# Tuning a nanobody against a CENP-V/GFA domain

This site posed a problem of mixed chemistry: a nanobody had to cover hydrophobic side chains on the target's strands while accommodating loops bearing carboxylates and prolines. The target was a CENP-V/GFA domain-containing protein from Rhodospirillales.

Target sequence: MKLLRSRLKMTTKGKCLCGAIEVTSDEKPDQIIACYCESCQKACGGGASFNIIKTDEGARLSKGETKIYNDTADSGNSLERHFCGMCGSPIFSVTTAYPGLKIWKAGLFSDIDGLEVITNIWCDSAPSWSTINHSIPSHGKSRQ

Starting nanobody: EVQLVESGGGLVQAGGSLRLSCVASGIVKFDTLTAWYRQPPGNERDWVATIGINSPDYADSVKGRFTVSRDNAKNTLYLQMNSLEPEDTATYYCWDLYYLIWGQGTLVTVSS

All structures and binding effects here were computed, and none was measured at the bench.

At the start, the binder's CDR2 faced target Glu27, Asp30 and Thr55, while CDR3 covered several target isoleucines and reached target Tyr98 and Pro137. Each variant was compared with its parent, the best design at that point. Edits always refer to binder residues.

## Asp57 to Asn, Leu97 to Ala, Leu100 to Ile

According to the structural model, these edits decreased binding. Leu97 had covered target Ile33, Ile53 and Ile118, whereas alanine only grazed the first two, probably leaving that patch underfilled. The pose shifted, with Asn57 hydrogen-bonding to target Glu57 instead of Thr55, and Ile100 trading target Thr119 for Ile33.

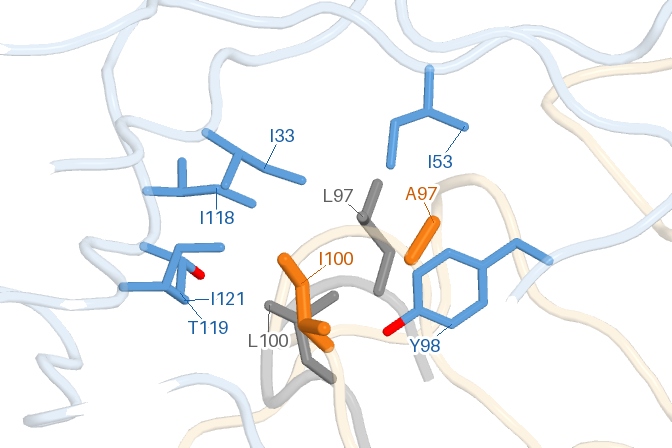
Leu100 to Ile and Leu97 to Ala near target Ile33, Ile53 and Ile121, with old side chains gray, new ones orange and target residues blue. The close-ups each come from a single predicted structure, whose polar contacts are dashed; a bond that most other predictions lack is treated as absent in the text.

## Thr50 to Gly, Trp95 to Arg, Tyr99 to Asn

Looking at this trio, the predicted binding verdict was strongly unfavorable. In the parent, Thr50 lay against target Thr55, Trp95 against target Tyr98 and Leu101, and Tyr99 against target Pro137. The variant could not be placed reliably, so lost aromatic packing was only a plausible explanation.

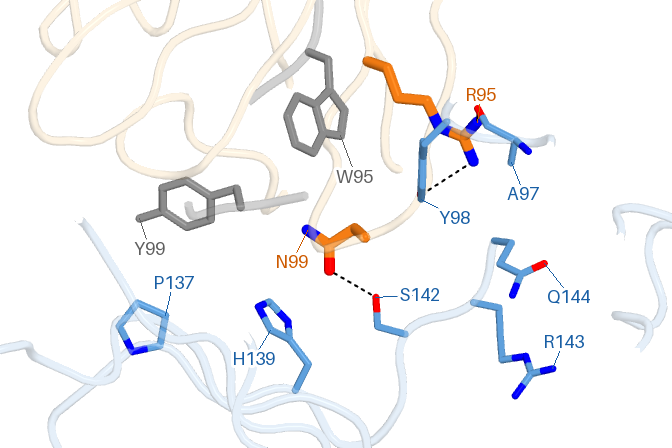
Trp95 to Arg and Tyr99 to Asn, with target Tyr98 and Pro137.

## Asp57 to Leu, Tyr98 to Ile

The bottom line on this pair was much poorer predicted binding. Leucine could not supply Asp57's hydrogen bond to target Thr55, and the binder's Tyr98 had rested on target Ile118 and Pro137. No trustworthy pose emerged to show new contacts.

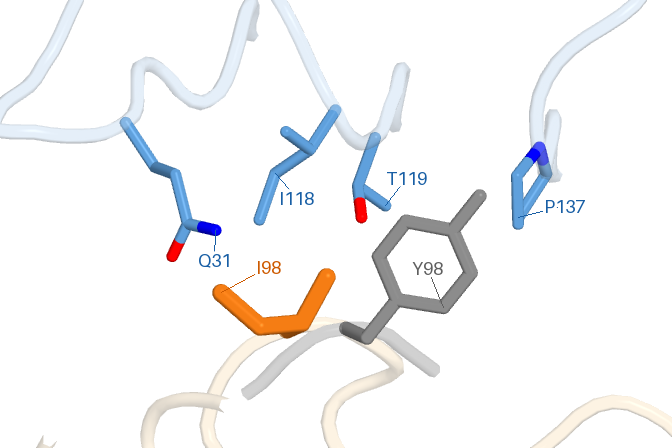
Tyr98 to Ile, laid onto the parent's pose beside target Ile118 and Pro137.

## Ile53 to Gly, Asp57 to Ser, Leu100 to Phe

With the binder carrying these edits, its affinity was expected to fall. Gly53 gave up packing against target Asp30, Ser57 lost the bond to target Thr55, and Phe100 traded target Thr119 for Ile33. The binder shifted, breaking its Tyr37 hydrogen bond to the target's Pro99 backbone.

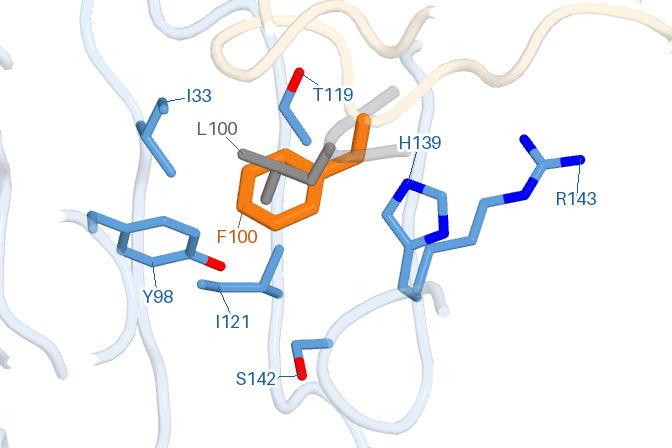
Leu100 to Phe near target Ile33, Thr119 and Ile121.

## Trp95 to Gly, Tyr99 to Phe

For this variant, the computed strength of binding shrank sharply, and the pose was uncertain. Phe99 retained the ring that had met target Pro137, so I suspect the loss of tryptophan against target Tyr98 and Leu101 mattered more, though neither edit was tested alone.

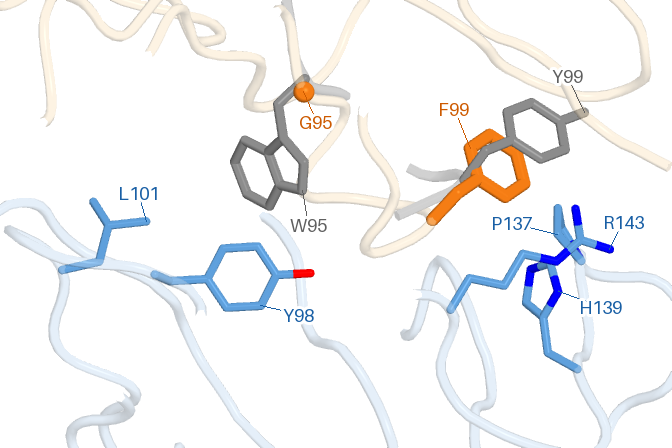
Trp95 to Gly and Tyr99 to Phe, with target Tyr98, Leu101 and Pro137.

## Ser55 to Tyr, Asp57 to Ile

Due to these edits, the modelled interaction was badly undermined. The old residues had hydrogen-bonded to target Glu27 and Thr55; their replacements settled against target Glu57 and Gly100 in a shifted pose. This polar edge apparently accommodated the greasy bulk poorly.

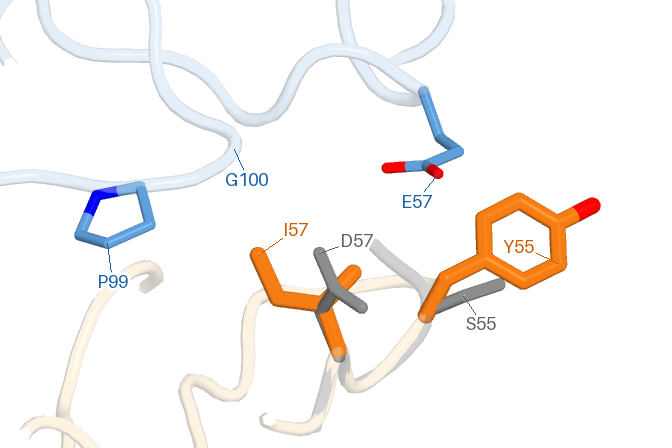
Ser55 to Tyr and Asp57 to Ile near target Glu57 and Gly100, with the parent laid onto the new pose.

## Ile53 to Lys, Tyr98 to Lys, Leu100 to Met

According to the model, this combination increased binding. Lys53 made a salt bridge with target Asp30, seemingly a better partner for a carboxylate than isoleucine. Lys98 kept the backbone hydrogen bond to target Thr119, while Met100 retained target Ile121 and exchanged Thr119 for target Tyr98. This variant became the parent.

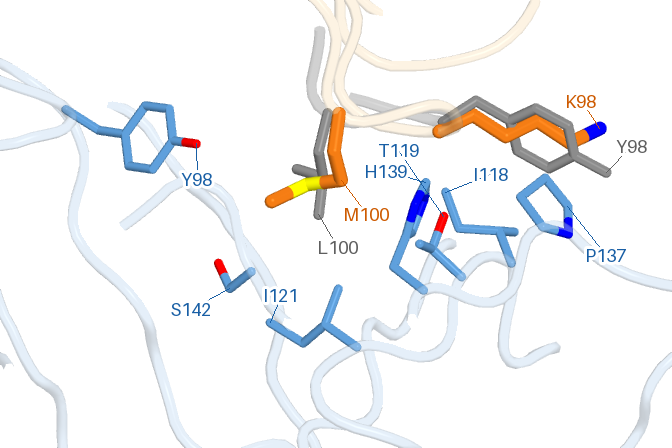
Leu100 to Met and Tyr98 to Lys near target Tyr98, Thr119 and Ile121.

## Asp31 to His, Lys53 to Tyr, Asn54 to Ala

The computed verdict on these edits was strongly unfavorable. Tyr53 swapped the salt bridge for a hydrogen bond to target Gln31, and Ala54 lost the hydrogen bond to target Glu27. Position 31 remained peripheral. Depriving both carboxylates of these partners probably hurt.

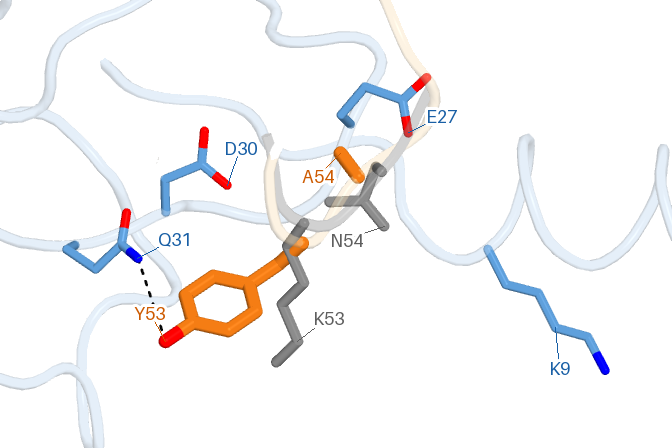
Lys53 to Tyr and Asn54 to Ala near target Glu27, Asp30 and Gln31.

## Asp31 to Lys, Asp57 to Ser, Tyr99 to Ser

These edits came down to far poorer predicted binding. Ser57 lost the hydrogen bond to target Thr55, and Ser99 left target Pro137, suggesting that the serines were too small here. Lys31 found no lasting contact.

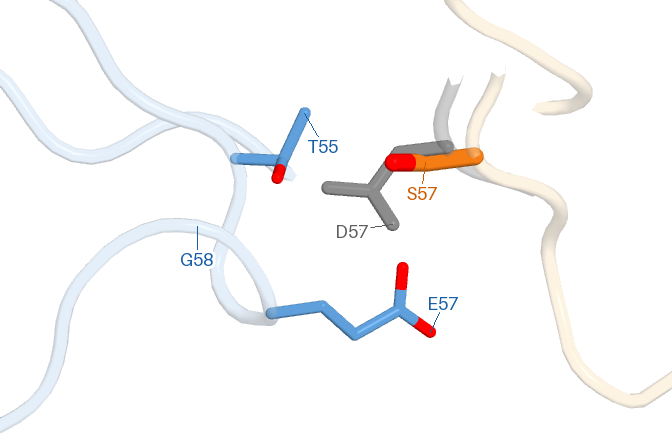
Asp57 to Ser beside target Thr55 and Glu57.

## Thr32 to Ser, Leu33 to Met

With this pair in the binder, affinity was predicted to rise. Ser32 touched target Gln31 and Ile118 more lightly than threonine had, while Met33 lay against target Ile53 as leucine had. The contacts did not explain the gain. Both edits were carried forward.

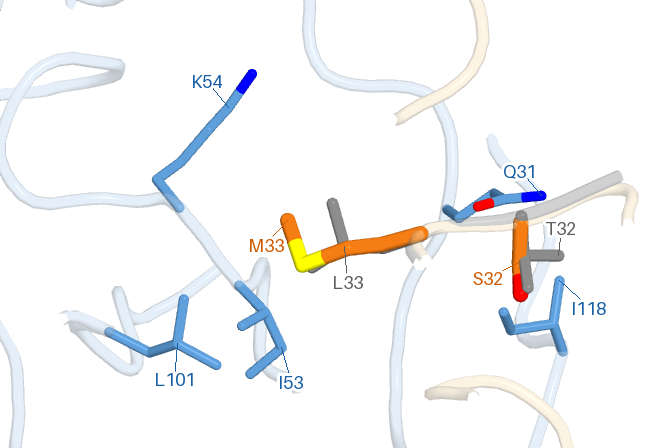
Thr32 to Ser and Leu33 to Met near target Gln31, Ile53 and Ile118.

## Lys53 to Arg, Leu97 to Met

For this variant, the modelled strength of binding grew. In the parent, Lys53 by now only brushed target Asp30 and Gln31. Arginine packed against both and restored the Asp30 salt bridge, perhaps through its longer reach. Met97 preserved the hydrophobic contact with target Ile33 and Ile53. This became the parent.

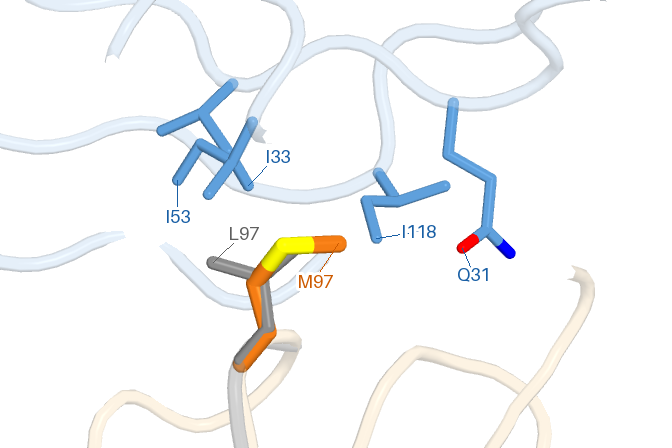
Leu97 to Met beside target Ile33 and Ile53.

## Asp31 to Ser, Asn54 to Arg

Owing to these edits, the predicted interaction was severely weakened. Arg54 turned a hydrogen bond with target Glu27 into a salt bridge, but neighboring Arg53 lost packing against target Asp30, and Ser31 lost the backbone bond to target Gln31. The new charge pair apparently could not compensate.

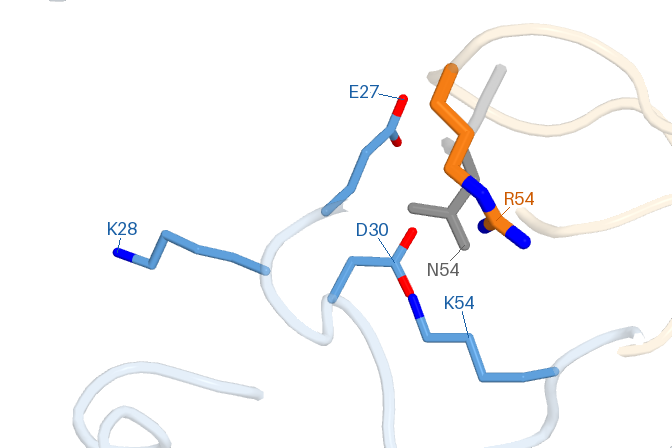
Asn54 to Arg near target Glu27 and Asp30.

## Thr50 to Asn, Trp95 to Phe

In the structural model, these edits greatly decreased binding. Phe95 still met target Tyr98 but no longer reached target Leu101, suggesting that spanning both took the larger indole. Asn50 scarcely touched target Thr55, and the binder's Asp57 also lost its packing there.

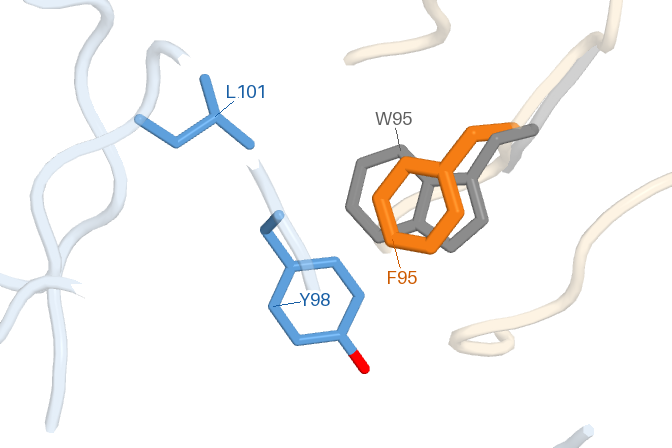
Trp95 to Phe beside target Tyr98 and Leu101.

## Asp31 to Phe, Tyr99 to His

Looking at this pair, the modelled verdict was heavily unfavorable. Phe31 lost the backbone hydrogen bond to target Gln31, yet His99 stayed on target Pro137 and added a backbone bond to target His139. That exchange hardly explained so large a drop.

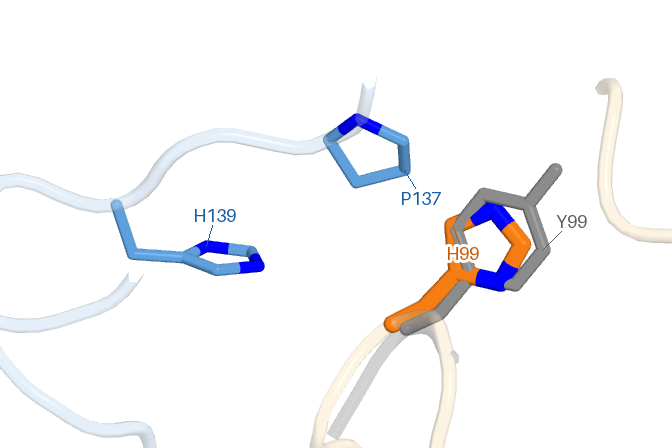
Tyr99 to His beside target Pro137 and His139.

## Ser32 to Ile, Ser55 to Asn, Asp57 to Glu

The upshot of these edits was much poorer computed binding. Glu57 kept the bond to target Thr55, but its longer side chain brought negative charge near target Asp26, a likely repulsion. Asn55 retained only the backbone bond to target Glu27. Ile32 packed against target Gln31, which lost its bond to binder Asp31.

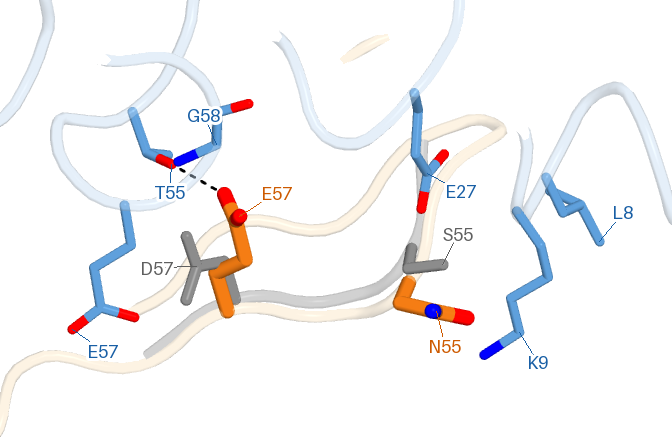
Asp57 to Glu and Ser55 to Asn near target Glu27, Thr55 and Gly58.

## Asp31 to Ser, Asn54 to Gly, Asp57 to Ser

A binder carrying these edits was expected to lose affinity steeply. Ser57 held target Thr55 this time but lost target Glu57. Ser31 and Gly54 gave up hydrogen bonds to target Gln31 and Glu27, plausibly loosening the whole polar edge.

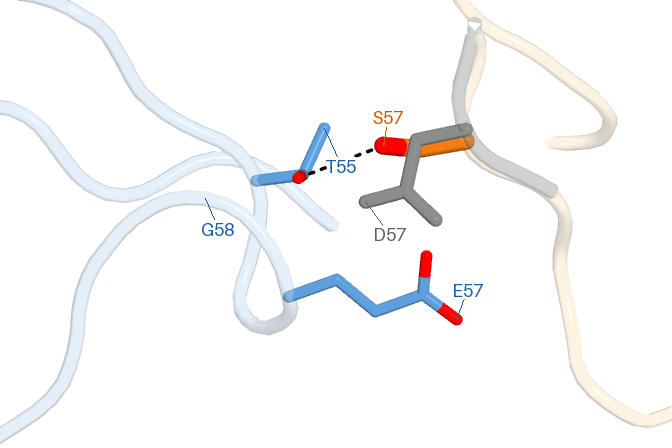
Asp57 to Ser near target Thr55, Glu57 and Gly58.

## Ser32 to Asp, Lys98 to Tyr

For this variant, predicted binding strength shrank greatly. Both positions kept their contacts, so the damage may have been indirect: binder Asp31 lost its backbone bond to target Gln31, and binder Arg53 its packing against target Asp30.

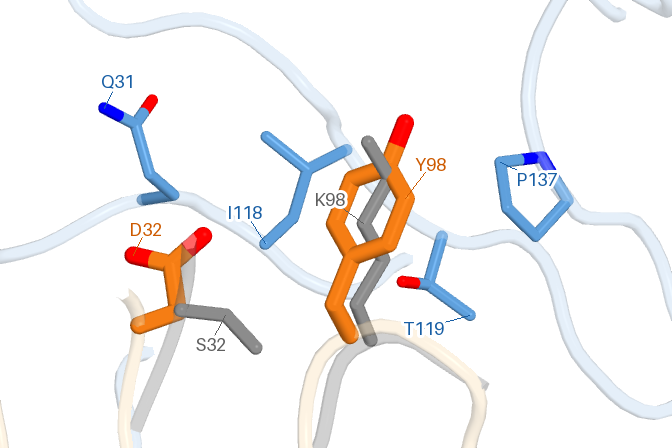
Lys98 to Tyr and Ser32 to Asp near target Gln31, Ile118 and Pro137.

## Arg53 to Lys, Tyr99 to Thr

Due to this pair, the computed interaction was deeply undermined. Lys53 failed to keep the salt bridge to target Asp30 despite having the same charge, and Thr99 lost the packing against target Pro137. Either loss could have contributed.

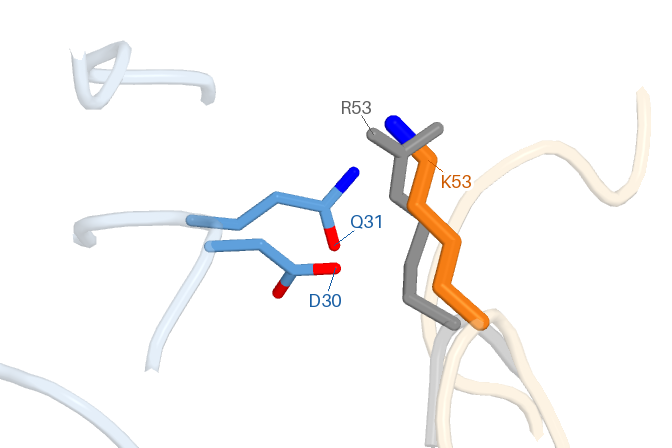
Arg53 to Lys beside target Asp30 and Gln31.

## What this target wants from a binder

The best design combined Thr32 to Ser, Leu33 to Met, Ile53 to Arg, Leu97 to Met, Tyr98 to Lys and Leu100 to Met. It was predicted to bind far better than the start, with a confidently modelled interface.

Final sequence: EVQLVESGGGLVQAGGSLRLSCVASGIVKFDSMTAWYRQPPGNERDWVATIGRNSPDYADSVKGRFTVSRDNAKNTLYLQMNSLEPEDTATYYCWDMKYMIWGQGTLVTVSS

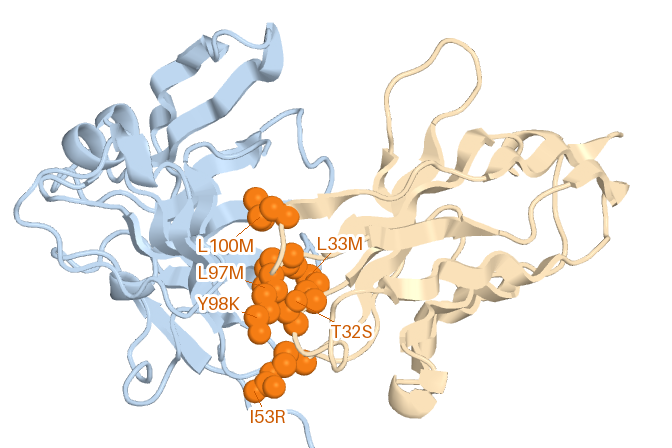
The final complex, with the target pale blue, the binder pale orange and side chains that differ from the start as orange spheres.

Because edits always came in groups, preferences at single positions remained inferences. On the hydrophobic surface, the predictions favored substantial side chains: Trp95 across target Tyr98 and Leu101, Tyr99 against target Pro137, and methionines at binder positions 33 and 97 over target Ile53. Binder position 98 bonded to target Thr119 through its backbone, as either lysine or tyrosine.

On the polar edge, they favored well-fitted partners: Arg53 for target Asp30, Asn54 and Ser55 for target Glu27, Asp57 for target Thr55, and the Asp31 backbone for target Gln31. Every variant that replaced binder Asp31, Asn54, Asp57, Trp95 or Tyr99 fared worse. The predictions argued against trimming the hydrophobic contacts, putting greasy side chains on the polar edge, or extending a carboxylate toward target Asp26.